Biochemist: What are the two sequences?

Structural biologist: The target is small ribosomal subunit protein uS8, from the Microgenomates group: MNYQVSDFVTRIKNASLAKRKKVLMPFSRINKSIGEILVKENFLKELKEEIVEDRKFLSAYIRYEKREPIFNDALIVSKPSLRVYTKAKDVFKLRGIGVSIFSTSKGIMTDKEAKKEGVGGELLFKIW

The starting design is an 88-residue helical minibinder: DKYKELVKIFEKLVEEIKEGKPLENIKKNVELLKRLGKENSKKAYLKLANIFEVQILVLPNIKDKKELEEVKKEYIEKGEKVLKKLKQ

The predicted pose of the binder on its target:
Amino acid sequence: MNYQVSDFVTRIKNASLAKRKKVLMPFSRINKSIGEILVKENFLKELKEEIVEDRKFLSAYIRYEKREPIFNDALIVSKPSLRVYTKAKDVFKLRGIGVSIFSTSKGIMTDKEAKKEGVGGELLFKIW
Amino acid sequence: DKYKELVKIFEKLVEEIKEGKPLENIKKNVELLKRLGKENSKKAYLKLANIFEVQILVLPNIKDKKELEEVKKEYIEKGEKVLKKLKQ
């Protein structure tokens, strides 16, 4: 698993606990893809690209409802020491209890999308 | 006391993992945690459910016996931390 992904997820968790407005990260295409999914899945309010002193950044805005972050917690699954691959038939869907994020041959996607597309992939993390 | 049911479910899941019980048995108890977590607005139940659900996905991918036991221990310890925080 890419350290940038685990760092991004951890920063979102910490920012949510601290009730911060946003998280600033160095740009990466994988983190942009993850951030876009988190906006779609309602964990982030929005994702912006910013340039600061000729360096590109991602600005991820934390979503709040009733003054509480929608983000509750995350579990990092794939690590450099142990990469976890799941076959399409083994992809699970929890009944509204969070989202598993996969890296697949068709791109970064949720467990629901991976099941619909009939693909497996590397399980990066679960967020809820 | 009010977490007694959660502790019982956790201990049962740990036993099932250590005994290598069928996925369907473990999955049933994970679904129970999810239901109870939703019905009671209990963040701890949901976290434990997610830890064990991921463990069910992770463990079959580990071929090395020593590594398998280390990962089981790691995930069980994650669950124990959840219970420890409830008592604080």
């Amino acid at each position: 698993m890419n350290y940038q992904v685990s760092d991004f997820v951890t920063r979102i968790k910490n920012a949510s606990l601290a009730k911060r407005k946003k998280v600033l990260m160095p740009f990466s295409r994988i983190n942009k893809s993850i951030g876009e999914i988190l906006v779609k899945e309602n964990f982030l309010k929005e994702l912006k690209e910013e340039i600061v002193e000729d360096r590109k950044f991602l600005s991820a805005y934390i979503r709040y409802e009733k003054r509480e972050p929608i983000f509750n917690d995350a579990l990092i699954v794939s690590k450099p020491s142990l990469r976890v691959y799941t076959k399409a038939k083994d992809v699970f869907k929890l009944r509204g209890i969070g989202v598993s994020i996969f890296s697949t041959s068709k791109g970064i996607m949720t467990d629901k999308e991976a099941k619909k597309e009939g693909v497996g992939g590397e399980l990066l993390f679960k967020i809820w | 006391d009010k977490y007694k049911e959660l502790v019982k479910i956790f201990e049962k899941l740990v036993e099932e993992i250590k005994e290598g019980k069928p996925l369907e048995n473990i999955k049933k108890n994970v679904e129970l945690l999810k239901r109870l977590g939703k019905e009671n607005s209990k963040k701890a139940y949901l976290k434990l459910a997610n830890i064990f659900e991921v463990q069910i996905l992770v463990l079959p991918n580990i071929k090395d016996k020593k590594e398998l036991e280390e990962v089981k221990k790691e995930y069980i310890e994650k669950g124990e931390k959840v219970l420890k925080k409830l008592k604080q």

Biochemist: Where do they meet?

Structural biologist: Binder helix 3 lies across target strands carrying L75, V84, K126 and W128, while helix 2 meets the target loop around L94 and I97. All structures and binding changes here are computed, with none confirmed by measurement.

Biochemist: What does the binder mutant K34E+L46F+V54Y+E67R do?

Structural biologist: It is predicted to bind far worse, with no reliable placement on the target. In the baseline, our best design so far, binder L46 touches target I97, and V54 meets target L75, V77 and K126. Aromatic rings may crowd these spots, but no substitution is isolated.

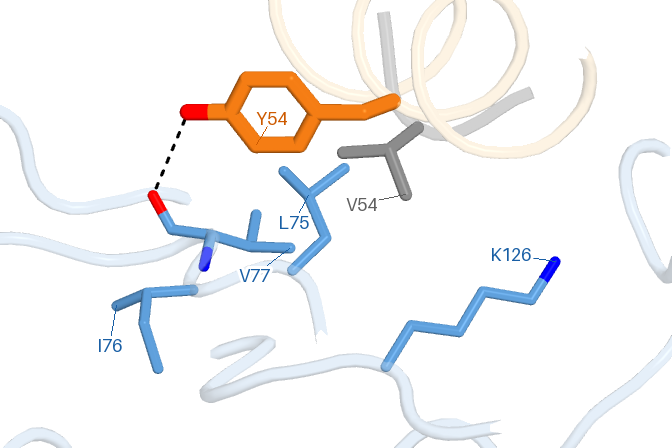
V54Y near target L75, V77 and K126, with the old side chain gray, the new one orange and target residues blue. The close-ups each come from a single predicted structure, whose polar contacts are dashed; the discussion ignores those that don't recur across predictions.

Biochemist: And K38M+V54S?

Structural biologist: Predicted affinity is much lower. Methionine keeps the contact with target I97 but loses lysine's hydrogen bond to the target R95 backbone. Small, polar serine only grazes valine's former partners. Either loss could matter.

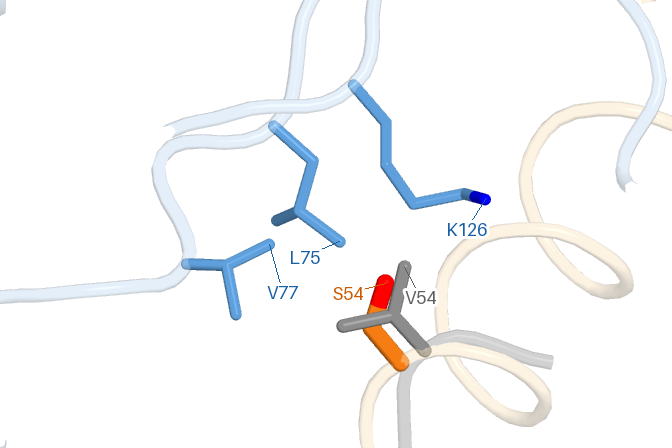
V54S beside target L75, V77 and K126.

Biochemist: What about V30L+L46Q+K47I+L57H?

Structural biologist: The modelled interaction gets far weaker, and its geometry is uncertain. The mutant removes binder K47's salt bridge to target D73 and puts polar groups where leucines met target I97 and F92, both plausible costs.

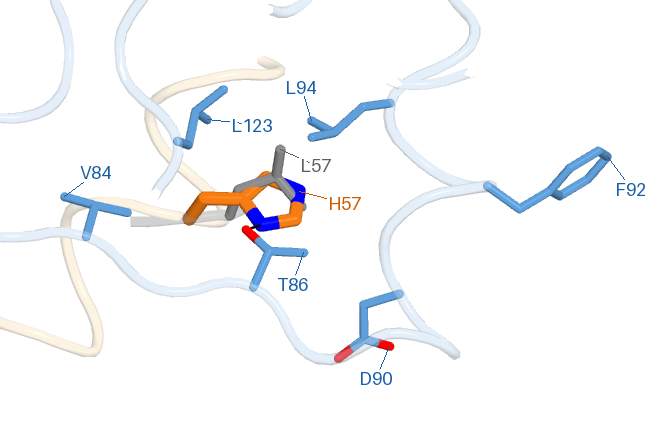
L57H among target T86, F92 and L94.

Biochemist: How does L46I fare?

Structural biologist: It is predicted to improve binding and becomes the baseline. Leucine on helix 3 touched target I97; isoleucine also reaches target W128, so its branching probably fits better. Binder K43 now hydrogen-bonds to target N72.

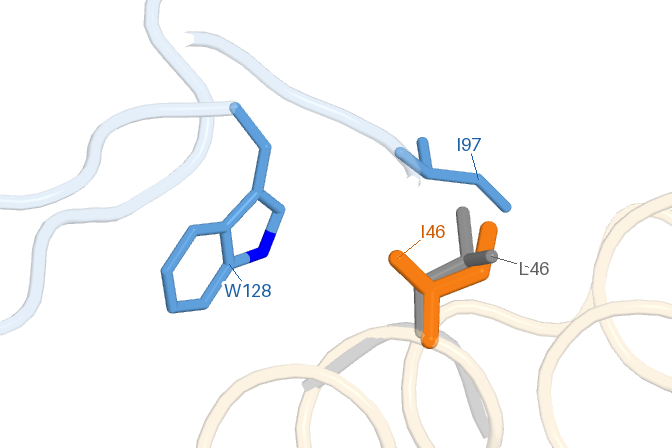
L46I with target I97 and W128.

Biochemist: And K38E?

Structural biologist: Predicted affinity is about the same, so the baseline stays. Both side chains rest against target I97, suggesting that their carbon stems matter more here than charge.

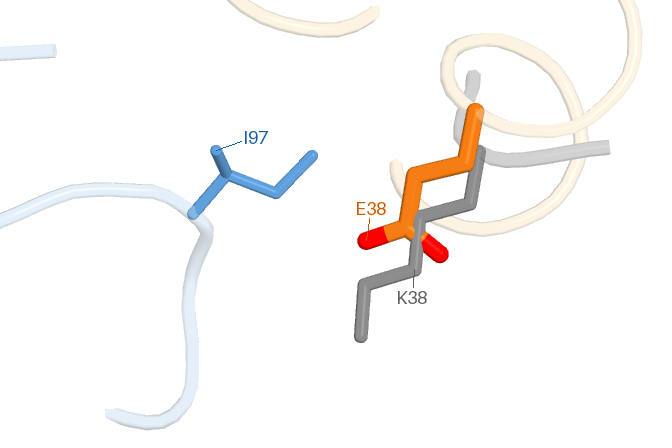
K38E next to target I97.

Biochemist: What happens with K27E+E74L?

Structural biologist: This mutant is predicted to bind worse. Position 27 goes from grazing target K93 to lying against target L94. On helix 4, leucine cannot keep E74's salt bridge to target K79, the likelier cost.

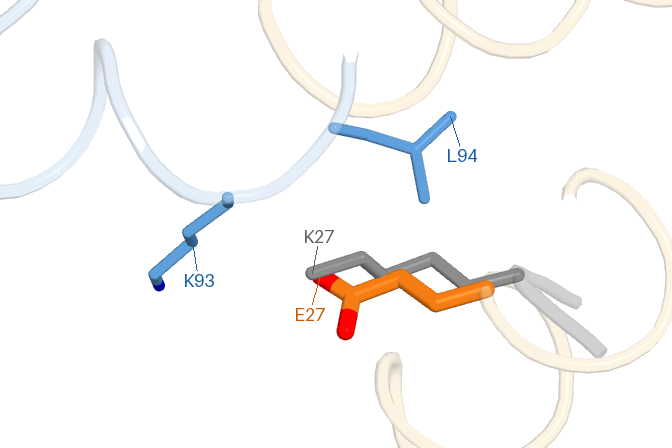
K27E near target K93 and L94.

Biochemist: And K47E+E53Q+N61T+E74W?

Structural biologist: Together they are predicted to impair binding severely, leaving no dependable arrangement. The charges that paired with target D73, K126 and K79 are all reversed or removed, which may explain it.

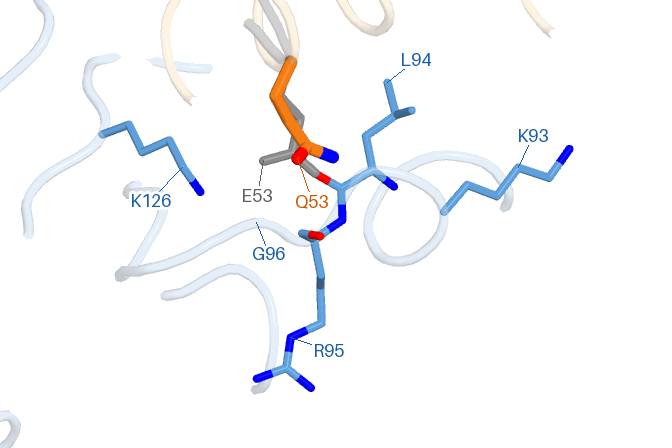
E53Q near target L94, R95, G96 and K126.

Biochemist: What does I46V+V54A do?

Structural biologist: Predicted affinity is far lower, and the binder finds no convincing position. Both side chains shrink, presumably leaving gaps against target I97 and W128, and against target L75 and V77.

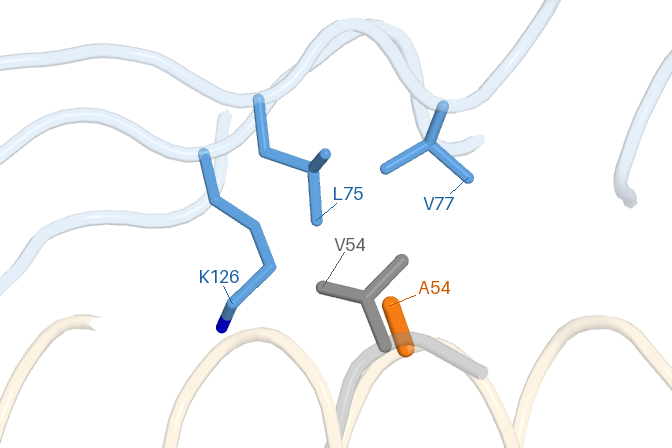
V54A facing target L75, V77 and K126.

Biochemist: How about N61A+I62V?

Structural biologist: The modelled interaction gets stronger, making this the baseline. At the end of helix 3, alanine gives up a hydrogen bond to the target Y85 backbone but still touches target V84. Valine keeps target L82, and binder L57 gains target T86. Smaller residues may let the helix settle.

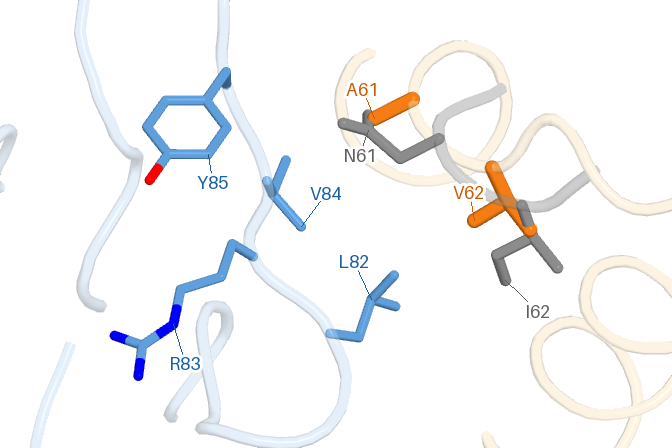
N61A+I62V beside target L82, V84 and Y85.

Biochemist: And E53Y+E67A?

Structural biologist: That is predicted to bind much worse. Tyrosine hydrogen-bonds to the target R95 backbone, but E53's salt bridge to target K126 disappears, as does binder N50's hydrogen bond to that lysine. E67 hardly reached the target, so I suspect position 53.

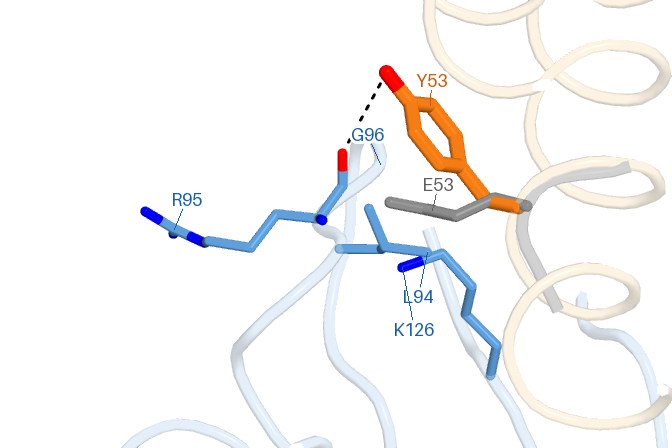
E53Y with target R95, G96 and K126.

Biochemist: What about K38I+V54K?

Structural biologist: The modelled interaction gets much weaker, and the binder shifts. Isoleucine adds target N72 and W128 to its I97 contact. Lysine loses valine's contact with target V77 and approaches target K79, where like charges probably repel.

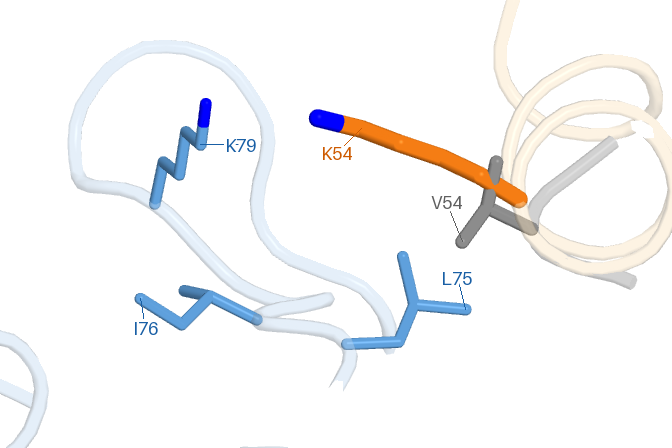
V54K near target L75 and K79, with the old binder overlaid on the new pose.

Biochemist: And E31I?

Structural biologist: Predicted binding is essentially unchanged, and the baseline stands. This helix 2 glutamate only brushed target R95, and isoleucine finds no lasting partner.

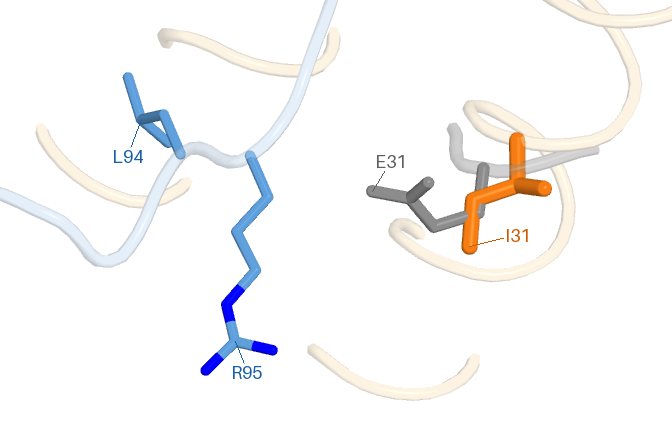
E31I near target L94 and R95.

Biochemist: What does L57S+V58I+V62E+E74R do?

Structural biologist: It is predicted to impair binding greatly, with no trustworthy placement. Polar residues replace those touching target T86 and L82, and arginine replaces the acid paired with target K79. Any could contribute.

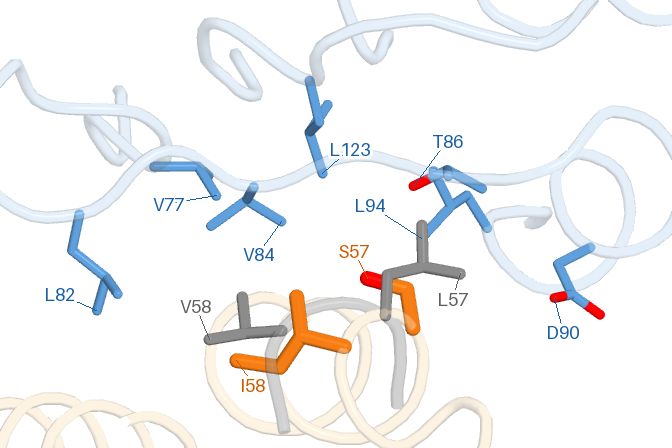
L57S+V58I near target V84, T86 and D90.

Biochemist: And K47H+E67D+Y75F?

Structural biologist: Predicted affinity is lower. Histidine keeps the contact with target W128 but trades the salt bridge to target D73 for a hydrogen bond, perhaps a poor exchange. Binder D67 and F75 gain target L82 and L75 respectively, while binder V62 and V71 lose L82.

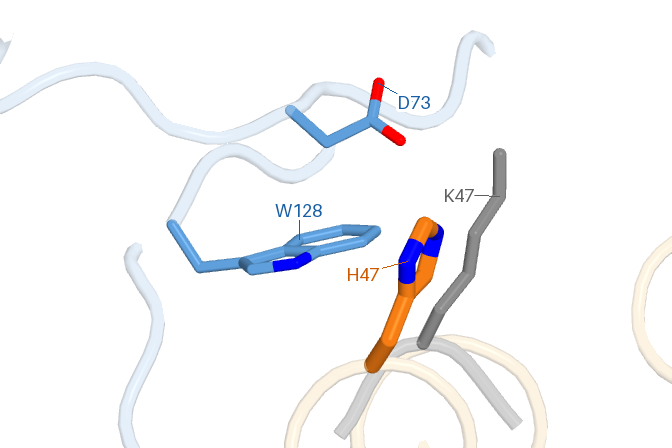
K47H with target D73 and W128.

Biochemist: How does K27E+G37A+L57V+L83M fare?

Structural biologist: It is predicted to bind better and becomes the baseline. Binder E27 now forms a salt bridge with target K93, and the unchanged E31 with target R95. Valine keeps target T86 and exchanges target D90 for L94, a more natural hydrophobic partner. A37 may steady helix 2, and M83 stays off the interface. The credit cannot be divided.

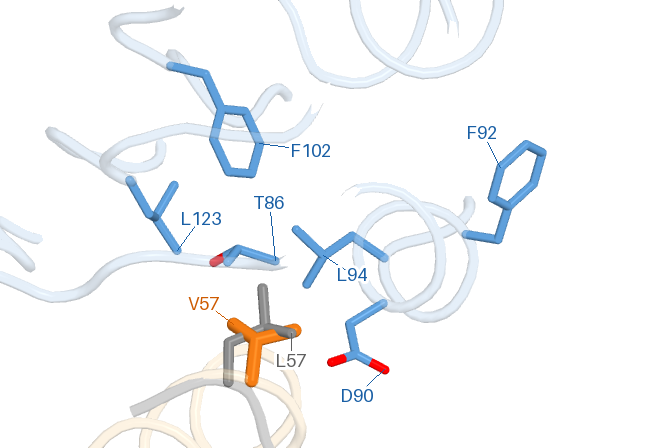
L57V among target T86, D90 and L94.

Biochemist: And V54Y by itself?

Structural biologist: It is predicted to bind far worse. Valine here touches target L75; tyrosine also reaches target V77, L94, L123 and K126 and hydrogen-bonds to target S100. Those added contacts don't explain the result, though the ring may be too bulky.

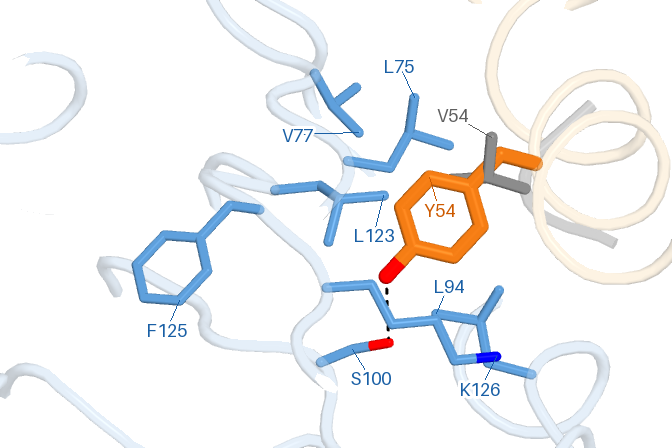
V54Y among target L75, V77, L94, S100, L123 and K126.

Biochemist: What about N25E+K38E+Q55L?

Structural biologist: Predicted affinity is higher, so this is the new baseline. Position 38 moves from skimming target G96 to resting on target I97, and binder N50 and E53 gain hydrogen bonds to that loop's backbone. But similar bonds appeared with V54Y, and K38E alone was neutral earlier. E25 and L55 have no steady target contacts and might help through the binder's fold.

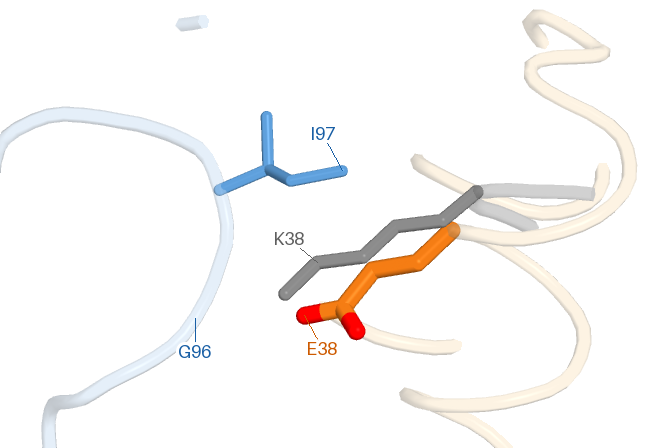
K38E beside target G96 and I97.

Biochemist: And I46M+A61N+Y75F?

Structural biologist: The modelled interaction gets weaker. Methionine retains target I97 and W128, phenylalanine remains peripheral, and asparagine gains hydrogen bonds to target D90 and the K87 backbone. The contacts offer no clear reason, although methionine's flexibility may cost something.

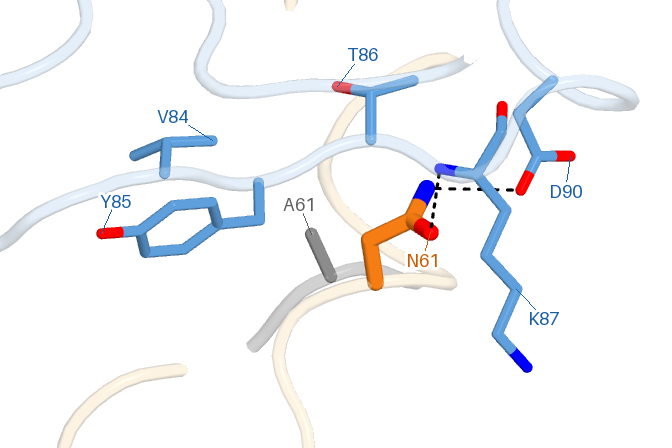
A61N with target Y85, T86, K87 and D90.

Biochemist: What does L23E do?

Structural biologist: Predicted affinity hardly moves, and the baseline stays. Leucine grazed target K93, whereas glutamate forms a salt bridge with it, perhaps redundant because binder E27 already does.

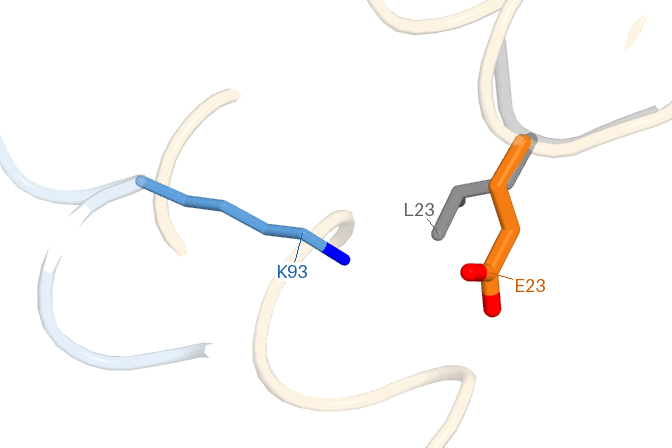
L23E next to target K93.

Biochemist: Which design is best overall?

Structural biologist: The one carrying N25E+K27E+G37A+K38E+L46I+Q55L+L57V+N61A+I62V+L83M. It is predicted to bind far better than the start, with a confidently modelled interface: DKYKELVKIFEKLVEEIKEGKPLEEIEKNVELLKRLAEENSKKAYIKLANIFEVLIVVLPAVKDKKELEEVKKEYIEKGEKVMKKLKQ

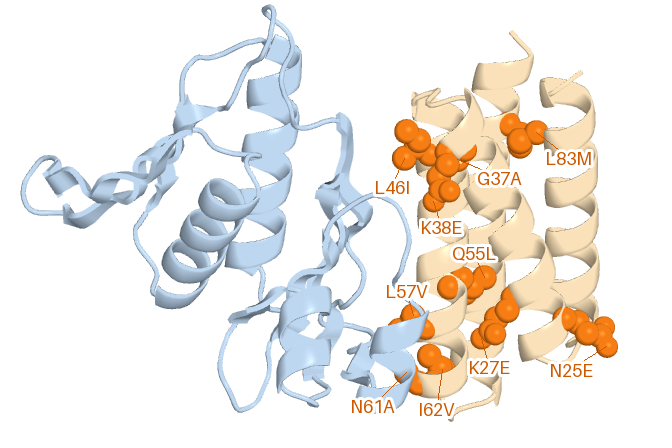
The whole final complex, with the target pale blue, the binder pale orange and side chains that differ from the start as orange spheres.

Biochemist: So what does this target want from a binder?

Structural biologist: The predictions favor compact, branched hydrophobic residues along binder helix 3: I46 against target I97 and W128, V54 against target L75 and V77, V57 against target T86 and L94, and V58 against target V84. Around these they favor complementary charges, with binder K47 paired to target D73, E53 to K126, E74 to K79 and E27 to K93. Binder N50 adds hydrogen bonds to target K126 and the I97 backbone.

They argue against polar residues in the hydrophobic patch, removing the charges at 47, 53 or 74, and replacing V54, whether with something smaller, aromatic or charged. Most of that evidence comes from combined substitutions, and extra contacts alone do not ensure higher predicted affinity.